User: The target is a toxin from the Microgenomates group.

Target sequence: MKPVRFSEEKNAWLKVNRGIDFEEISKSIKKGKIVKVINHPNKKRYPKQRMFLVNSRNYIFIVPFIEESEYIFLKTIYPSRKYTKQYLKVRRILK

Starting minibinder: MSVFDIYIVEDHDFDGIDFGVEIEDEKGEMYALFITAKSVESGKEELKETFENIKEKLEKKYGKELVDKLYEELLKILEEKVKKFLKSLQ

Predicted complex (target, then binder):
Amino acid sequence: MKPVRFSEEKNAWLKVNRGIDFEEISKSIKKGKIVKVINHPNKKRYPKQRMFLVNSRNYIFIVPFIEESEYIFLKTIYPSRKYTKQYLKVRRILK
Amino acid sequence: MSVFDIYIVEDHDFDGIDFGVEIEDEKGEMYALFITAKSVESGKEELKETFENIKEKLEKKYGKELVDKLYEELLKILEEKVKKFLKSLQ
């Protein structure tokens, strides 16, 4: 996987205001905690933007990103009730 | 009375605001919308575009009247939040 990059200002904001940051997300990605990669739902406007669904702290976070030639740029981190219900309920039923 | 619960996460940038919107229906099914707004007008246009992805499914379940009310509520919330954010950039 290409190196991960992000805005340091956004990273600091996320840590203070949302209690999670790109450094934690990057660690989870390195541990193989991406449960899915999806396209941005507005493909007409954002045809190149995709989203990681990342398991961190037993919760699913949506991480929009753009892949560049030399790196992957992470845009932000949204907690997701939808994907936590979808992916972690199934994972908790012993398999 | 609301058939739908709306959860919004705001993400502020230097020239705009991003919304992660999740909608939960009465049966617990969740729908996700993502909107970037640099103005009230551009935000409304993006909401219209992305809402089309879930509109047919919701209308089949709940009928057009309730889905239209949901859409109008989302428009009002988006407009209020975008106006507040743009004012803060003064």

Reply: Every structure and effect on binding here is a prediction model's best guess, and none is a measurement.

User: Does swapping binder Val9 to Ser increase binding, decrease it or leave it unchanged?

Reply: Predicted binding decreases sharply. Val9, on the binder's first strand, rests against target Tyr78 and Pro79, and with serine the binder has no reliable placement. A small hydroxyl side chain is probably a poor substitute for valine's branched hydrocarbon against those rings. The starting design remains the running best.

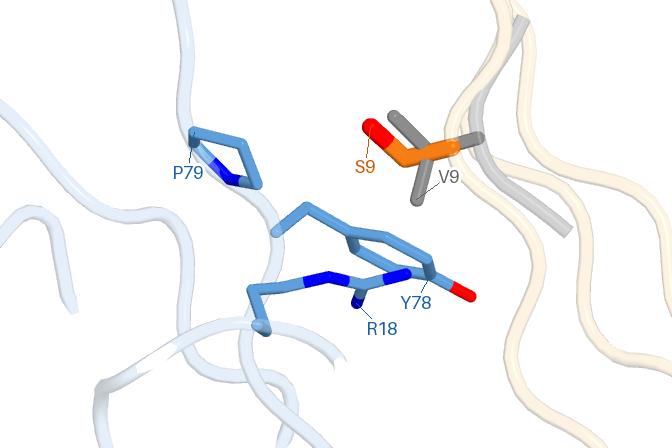
Binder Val9 to Ser near target Arg18, Tyr78 and Pro79, with the old side chain gray, the new one orange and target residues blue. The close-ups each come from a single predicted structure, whose polar contacts are dashed; the text counts only contacts that most of the models share.

User: Would I regret ordering binder Glu22 to Ala?

Reply: Probably; predicted binding gets much worse. From the second strand, Glu22 hydrogen bonds to target Ser80 and to the backbone of target Arg81 and Lys82. Alanine's methyl group can make none of these bonds, which likely explains why the modelled complex becomes uncertain.

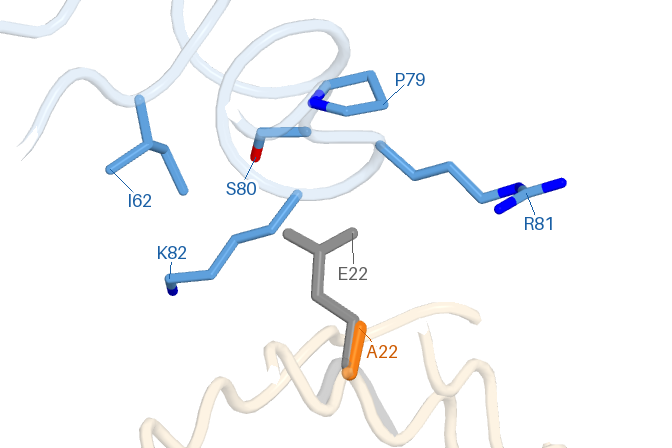
Binder Glu22 to Ala, laid onto the earlier design's pose, near target Ser80, Arg81 and Lys82.

User: Where does binder Glu24 to Trp land relative to the running best?

Reply: Far below it in predicted binding. Glu24, also on the second strand, forms a salt bridge with target Lys85. The variant cannot be placed with confidence, perhaps because tryptophan removes the negative charge and brings a bulky ring to a positive patch.

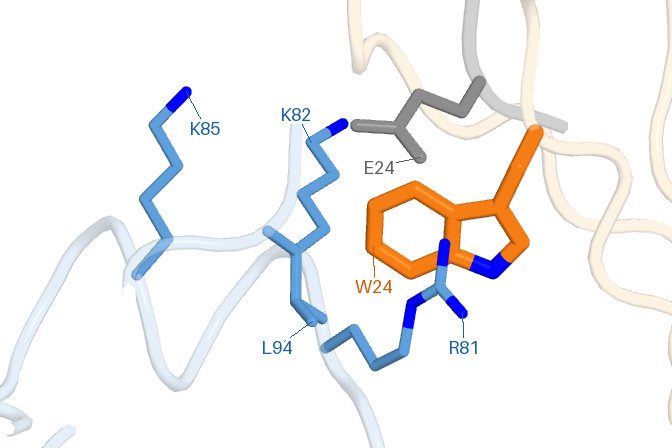
Binder Glu24 to Trp near target Arg81, Lys82 and Lys85.

User: How would you classify the effect of binder Asp11 to Ser?

Reply: As a large increase in predicted binding, making this the running best. Asp11, on the first strand, has a salt bridge with target Lys10 and a hydrogen bond to target Thr76. Serine hydrogen bonds to both and touches target Trp13, while binder Asp18 picks up a salt bridge to that lysine. A small neutral group may fit here more easily while still satisfying the polar partners.

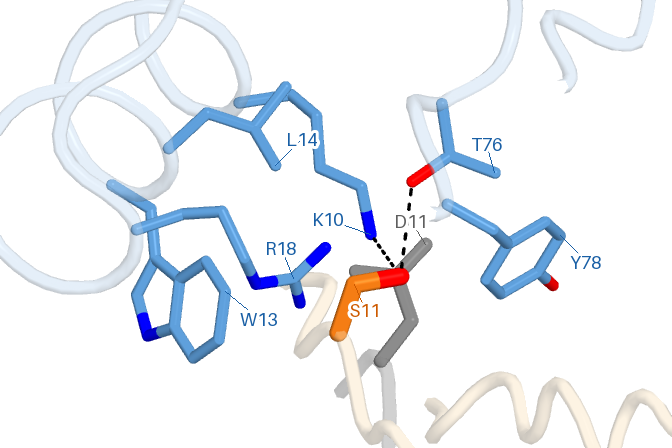
Binder Asp11 to Ser near target Lys10, Trp13 and Thr76.

User: Is binder Ala32 to Ile together with Thr50 to Ala an order I'd regret?

Reply: No, predicted binding improves, and both swaps carry forward. On the third strand, Ala32 only grazes target Lys82, whereas isoleucine settles against it. Binder position 50, in the first helix, has no lasting target contact either way, and binder Ser11 loses its contact with target Trp13. This variant alone cannot say which swap helps.

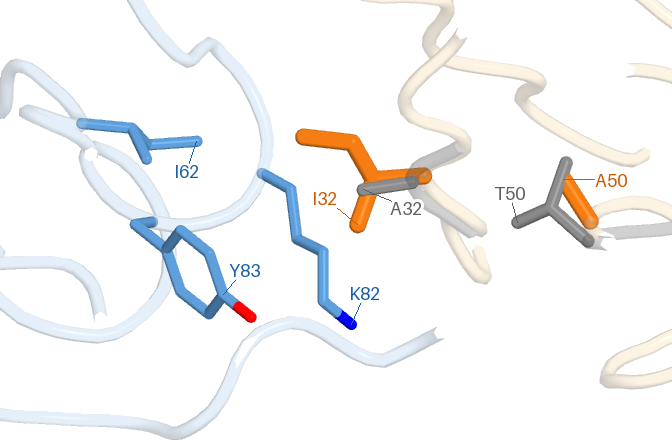
Binder Ala32 to Ile and Thr50 to Ala, with target Ile62, Lys82 and Tyr83.

User: Where does a variant with binder Val9 to Glu and Phe19 to Gly land?

Reply: Far below the running best, by prediction. Val9 lies against target Arg18, Tyr78 and Pro79, and glutamate trades that packing for a salt bridge with the arginine. Binder position 19, on the second strand, hardly reaches target Tyr78 before or after. Hydrogen bonds also disappear from binder Ser11 and His12 to target Lys10, and from binder Glu49 to target Asn42. Lost nonpolar packing, a strand loosened by glycine, or both could be responsible.

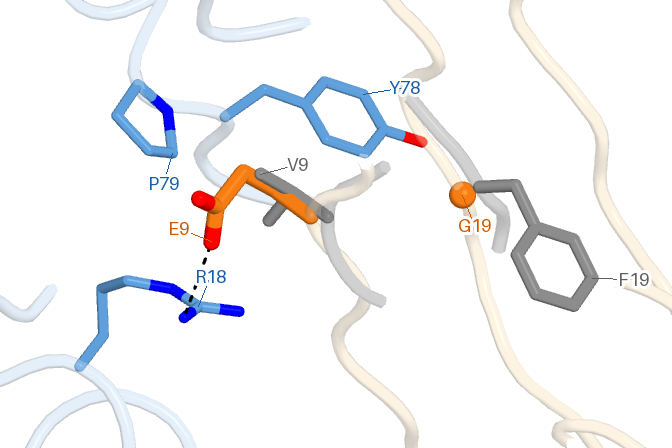
Binder Val9 to Glu and Phe19 to Gly, with target Arg18, Tyr78 and Pro79.

User: Does binding rise, fall or hold with binder Ser11 to Leu?

Reply: It is predicted to fall steeply. Serine's hydrogen bonds to target Lys10 and Thr76 give way to a complex with no dependable arrangement. Leucine is larger and its side chain cannot hydrogen bond. Since serine also beats aspartate, this spot seems to suit something small, polar and uncharged.

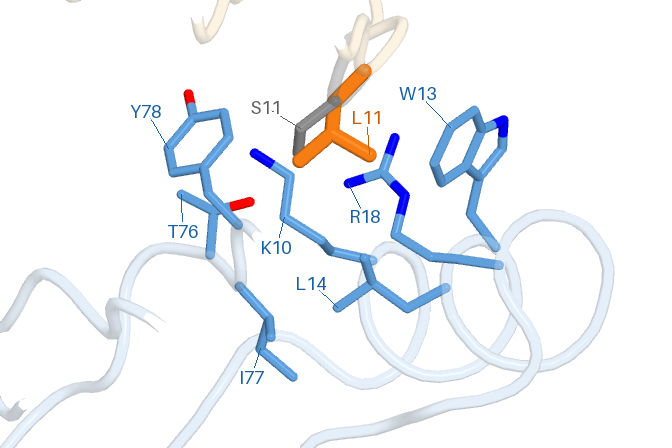
Binder Ser11 to Leu near target Lys10, Trp13, Thr76 and Tyr78.

User: Would I be sorry to order binder Glu10 to Asp plus Glu46 to Lys?

Reply: Probably; expected binding is much worse. On the first strand, binder Glu10 makes a backbone hydrogen bond to target Arg18. In the first helix, binder Glu46 forms a salt bridge with target Arg45 and a hydrogen bond to target Tyr46. The variant's placement is uncertain. Lysine might be repelled by target Arg45, and aspartate generally suits strands less well, but their effects cannot be separated.

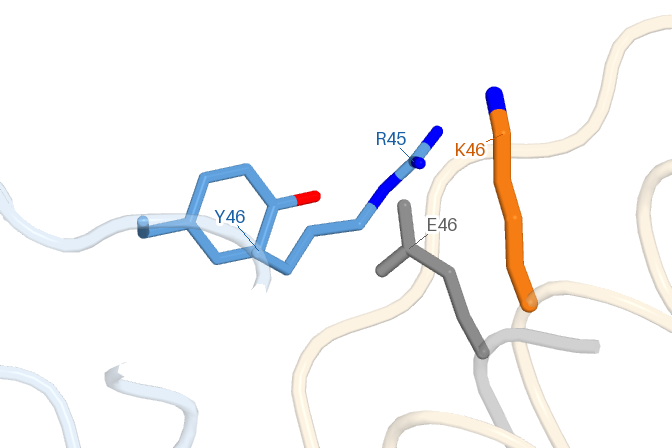
Binder Glu46 to Lys near target Arg45 and Tyr46.

User: How does binder Asp13 to Glu with Glu46 to Asn compare with the running best?

Reply: It lands below it in predicted binding. Binder position 13, in a loop, keeps its salt bridge to target Lys10. Asn46 still touches target Arg45 but loses the salt bridge and the contacts with target Tyr46, which now hydrogen bonds to binder Thr36. The missing charge is a plausible cause, though neither swap is tested alone.

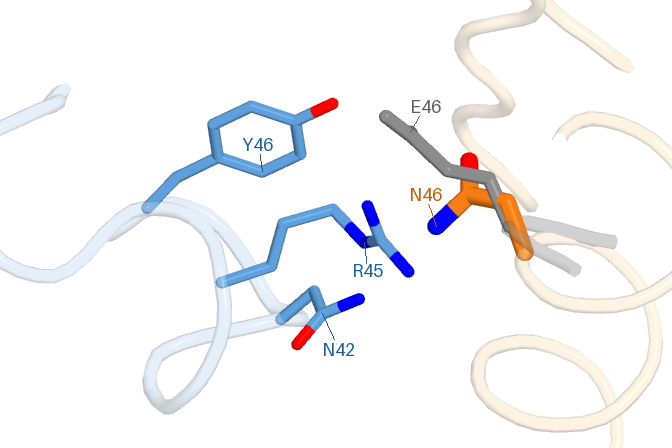
Binder Glu46 to Asn near target Asn42, Arg45 and Tyr46.

User: Classify binder Glu49 to Leu: is binding increased, decreased or unchanged?

Reply: Decreased, in the prediction. From the first helix, Glu49 hydrogen bonds to target Asn42 and pairs with the charge of target Arg45, while leucine merely brushes both. New contacts from binder Ile32 to target Tyr83 and binder Phe34 to target His40 apparently do not make up for those polar bonds.

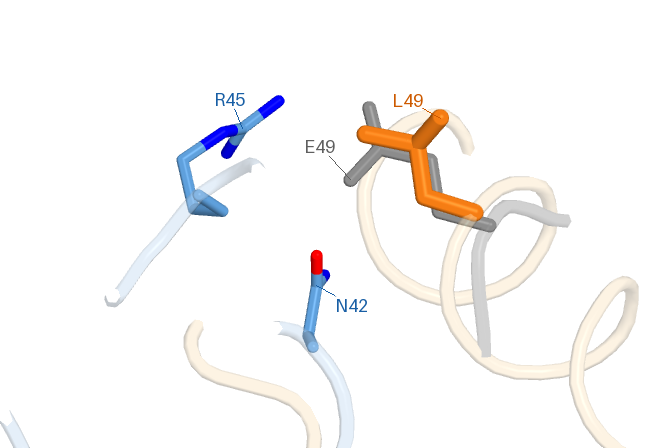
Binder Glu49 to Leu near target Asn42 and Arg45.

User: Binding-wise, would I regret binder Phe34 to Thr?

Reply: Probably; computed binding gets far worse. Phe34 reaches from the third strand into a largely nonpolar patch of target Pro41, Met51, Ile62 and Tyr78. Threonine keeps only the tyrosine contact and adds a hydrogen bond to target His40. Despite some new packing elsewhere, it seems too small and polar to replace the ring.

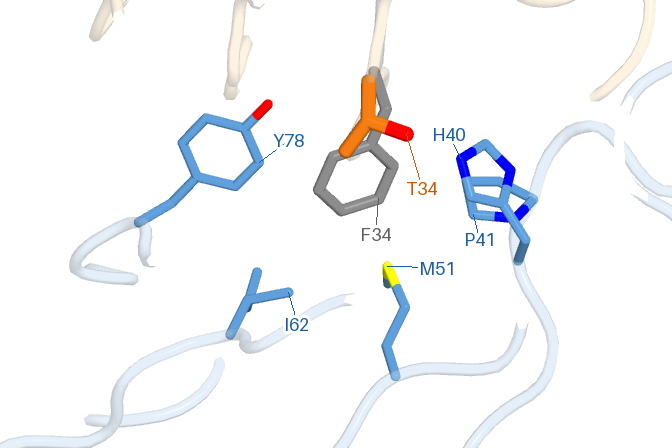
Binder Phe34 to Thr near target His40, Pro41, Met51, Ile62 and Tyr78.

User: Where does binder Glu22 to Asp with Glu45 to Asp stand?

Reply: Far below the running best in modelled binding. Binder Glu22 bonds to the target's Ser80 to Lys82 stretch, and binder Glu45, in the first helix, forms a salt bridge with target Arg45. The variant finds no convincing position on the target. Both swaps preserve charge but shorten the side chain, so reach probably matters at one or both sites.

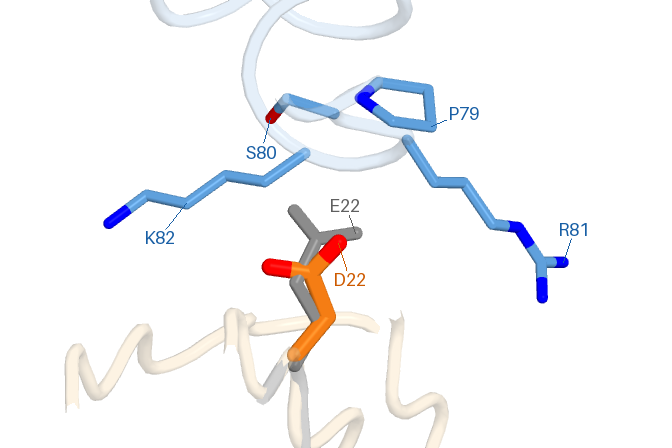
Binder Glu22 to Asp near target Ser80, Arg81 and Lys82.

User: Is binding higher, lower or the same with binder Asp18 to Ser?

Reply: It is predicted to be higher, and this becomes the running best. Asp18, on the second strand, gives up its salt bridge to target Lys10, and serine only skims target Tyr78. Meanwhile, binder Ser11 gains packing against target Thr76 and Tyr78. The swapped residue's own contacts do not explain the gain; it may let the neighboring strand sit closer.

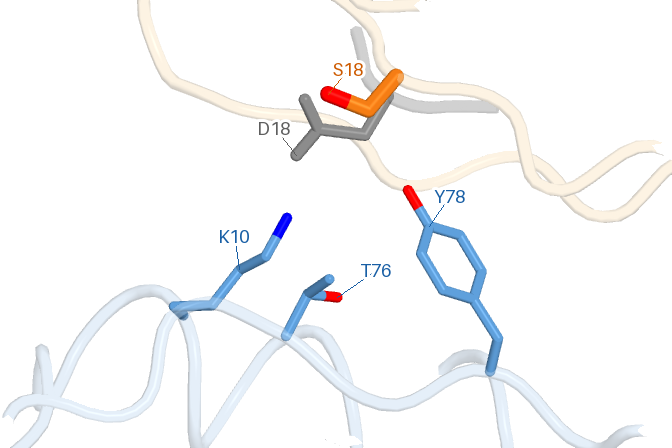
Binder Asp18 to Ser near target Lys10, Thr76 and Tyr78.

User: Is binder Tyr7 to Phe something I'd regret ordering?

Reply: Not really; predicted binding is about the same, and the running best keeps Tyr7. Either ring on this first-strand position lies against target Arg81, suggesting that the hydroxyl adds little.

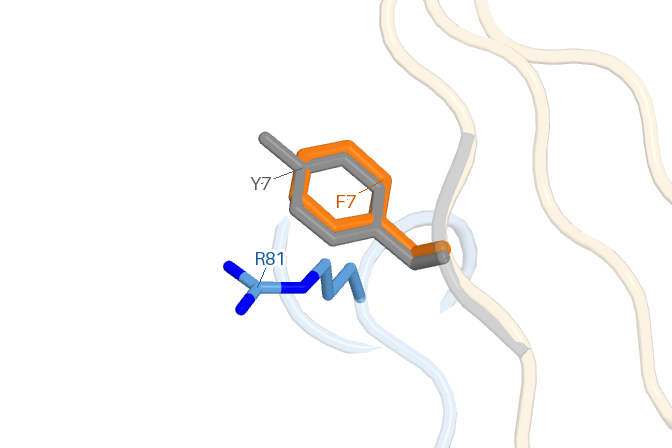
Binder Tyr7 to Phe beside target Arg81.

User: Where does binder Phe34 to Ser land against the running best?

Reply: Far below it in expected binding. Serine hydrogen bonds to target His40 and touches both it and target Pro41, but the ring's contacts with target Met51, Ile62 and Tyr78 vanish. As with threonine, a hydrogen bond seems a poor exchange for covering this nonpolar patch.

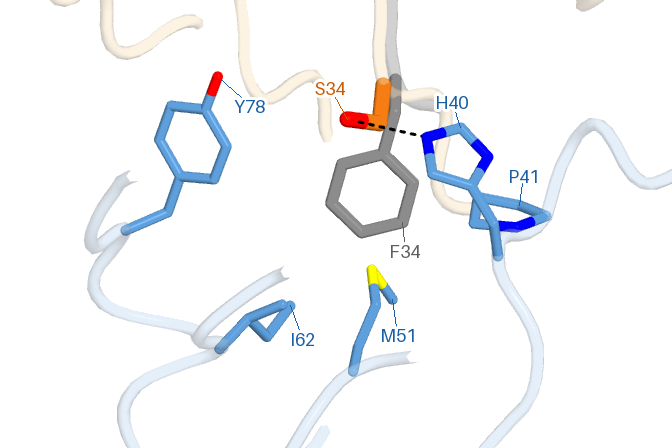
Binder Phe34 to Ser near target His40, Pro41, Met51, Ile62 and Tyr78.

User: How would you classify binder Glu24 to Asp combined with Met30 to Phe?

Reply: As a large decrease in predicted binding. Asp24 forms salt bridges with target Arg81 and Lys82 instead of Lys85. On the third strand, Met30 lies along target Arg81 and Lys82, with a backbone hydrogen bond to the latter; phenylalanine loses that bond and meets target Lys82 and Tyr83. Binder Glu22 also loses its hydrogen bonds to the target backbone. That disruption may be the main cost, and either swap could cause it.

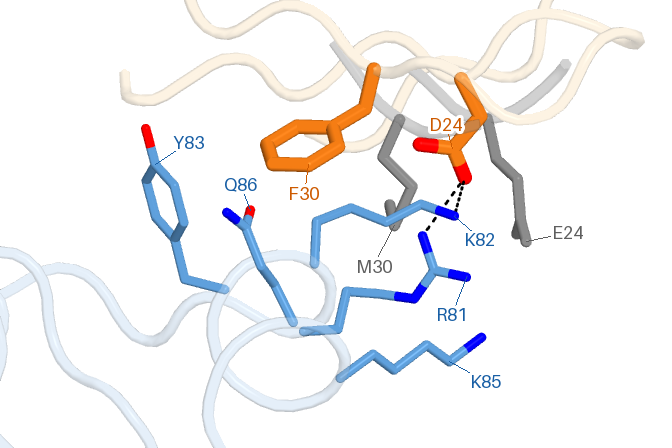
Binder Met30 to Phe and Glu24 to Asp near target Arg81, Lys82, Tyr83 and Lys85.

User: Would I regret changing binder Ile32 to Ala?

Reply: Not really; computed binding is essentially unchanged, and the running best keeps Ile32. Alanine gives up most of the contact with target Lys82, while binder Glu22 gains packing there. Isoleucine therefore looks dispensable. This hints that Thr50 to Ala contributes to the earlier paired gain, although contacts do not explain how, and the binder now also carries Ser18.

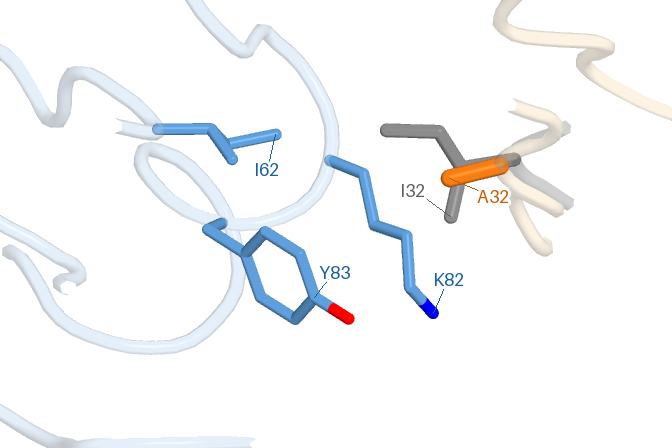
Binder Ile32 to Ala near target Ile62, Lys82 and Tyr83.

User: Which design is best overall?

Reply: The binder carrying Asp11 to Ser, Asp18 to Ser, Ala32 to Ile and Thr50 to Ala. It is predicted to bind far better than the start, with a confidently modelled interface.

Final sequence: MSVFDIYIVESHDFDGISFGVEIEDEKGEMYILFITAKSVESGKEELKEAFENIKEKLEKKYGKELVDKLYEELLKILEEKVKKFLKSLQ

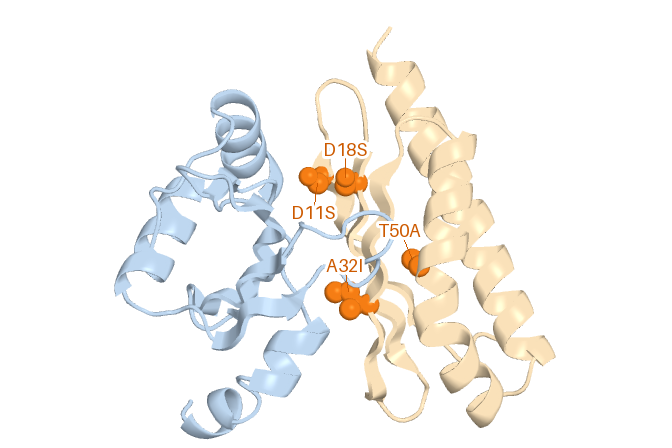
The whole final complex, with the target pale blue, the binder pale orange and side chains that differ from the start as orange spheres.

User: What does this target want from a binder?

Reply: The predictions favor nonpolar packing around target Tyr78, supplied by binder Val9 and the large ring of Phe34, which also covers target Pro41, Met51 and Ile62. Nearby, they favor small, neutral serine at binder position 11, hydrogen bonding to target Lys10 and Thr76, and serine over aspartate at binder position 18.

They also favor glutamates facing the target's positive patches: binder Glu22 at the backbone of target Arg81 and Lys82, binder Glu24 at target Lys85, and binder Glu46 and Glu49 around target Arg45. Binder position 7 accepts tyrosine or phenylalanine, and position 32 isoleucine or alanine.

In the binder, the predictions argue against small polar residues at 9 or 34, leucine at 11, and nonpolar replacements for the glutamates at 22, 24 or 49. Shortening Glu22 or Glu24, or removing the negative charge of Glu46, also looks unfavorable, though that evidence comes only from paired swaps.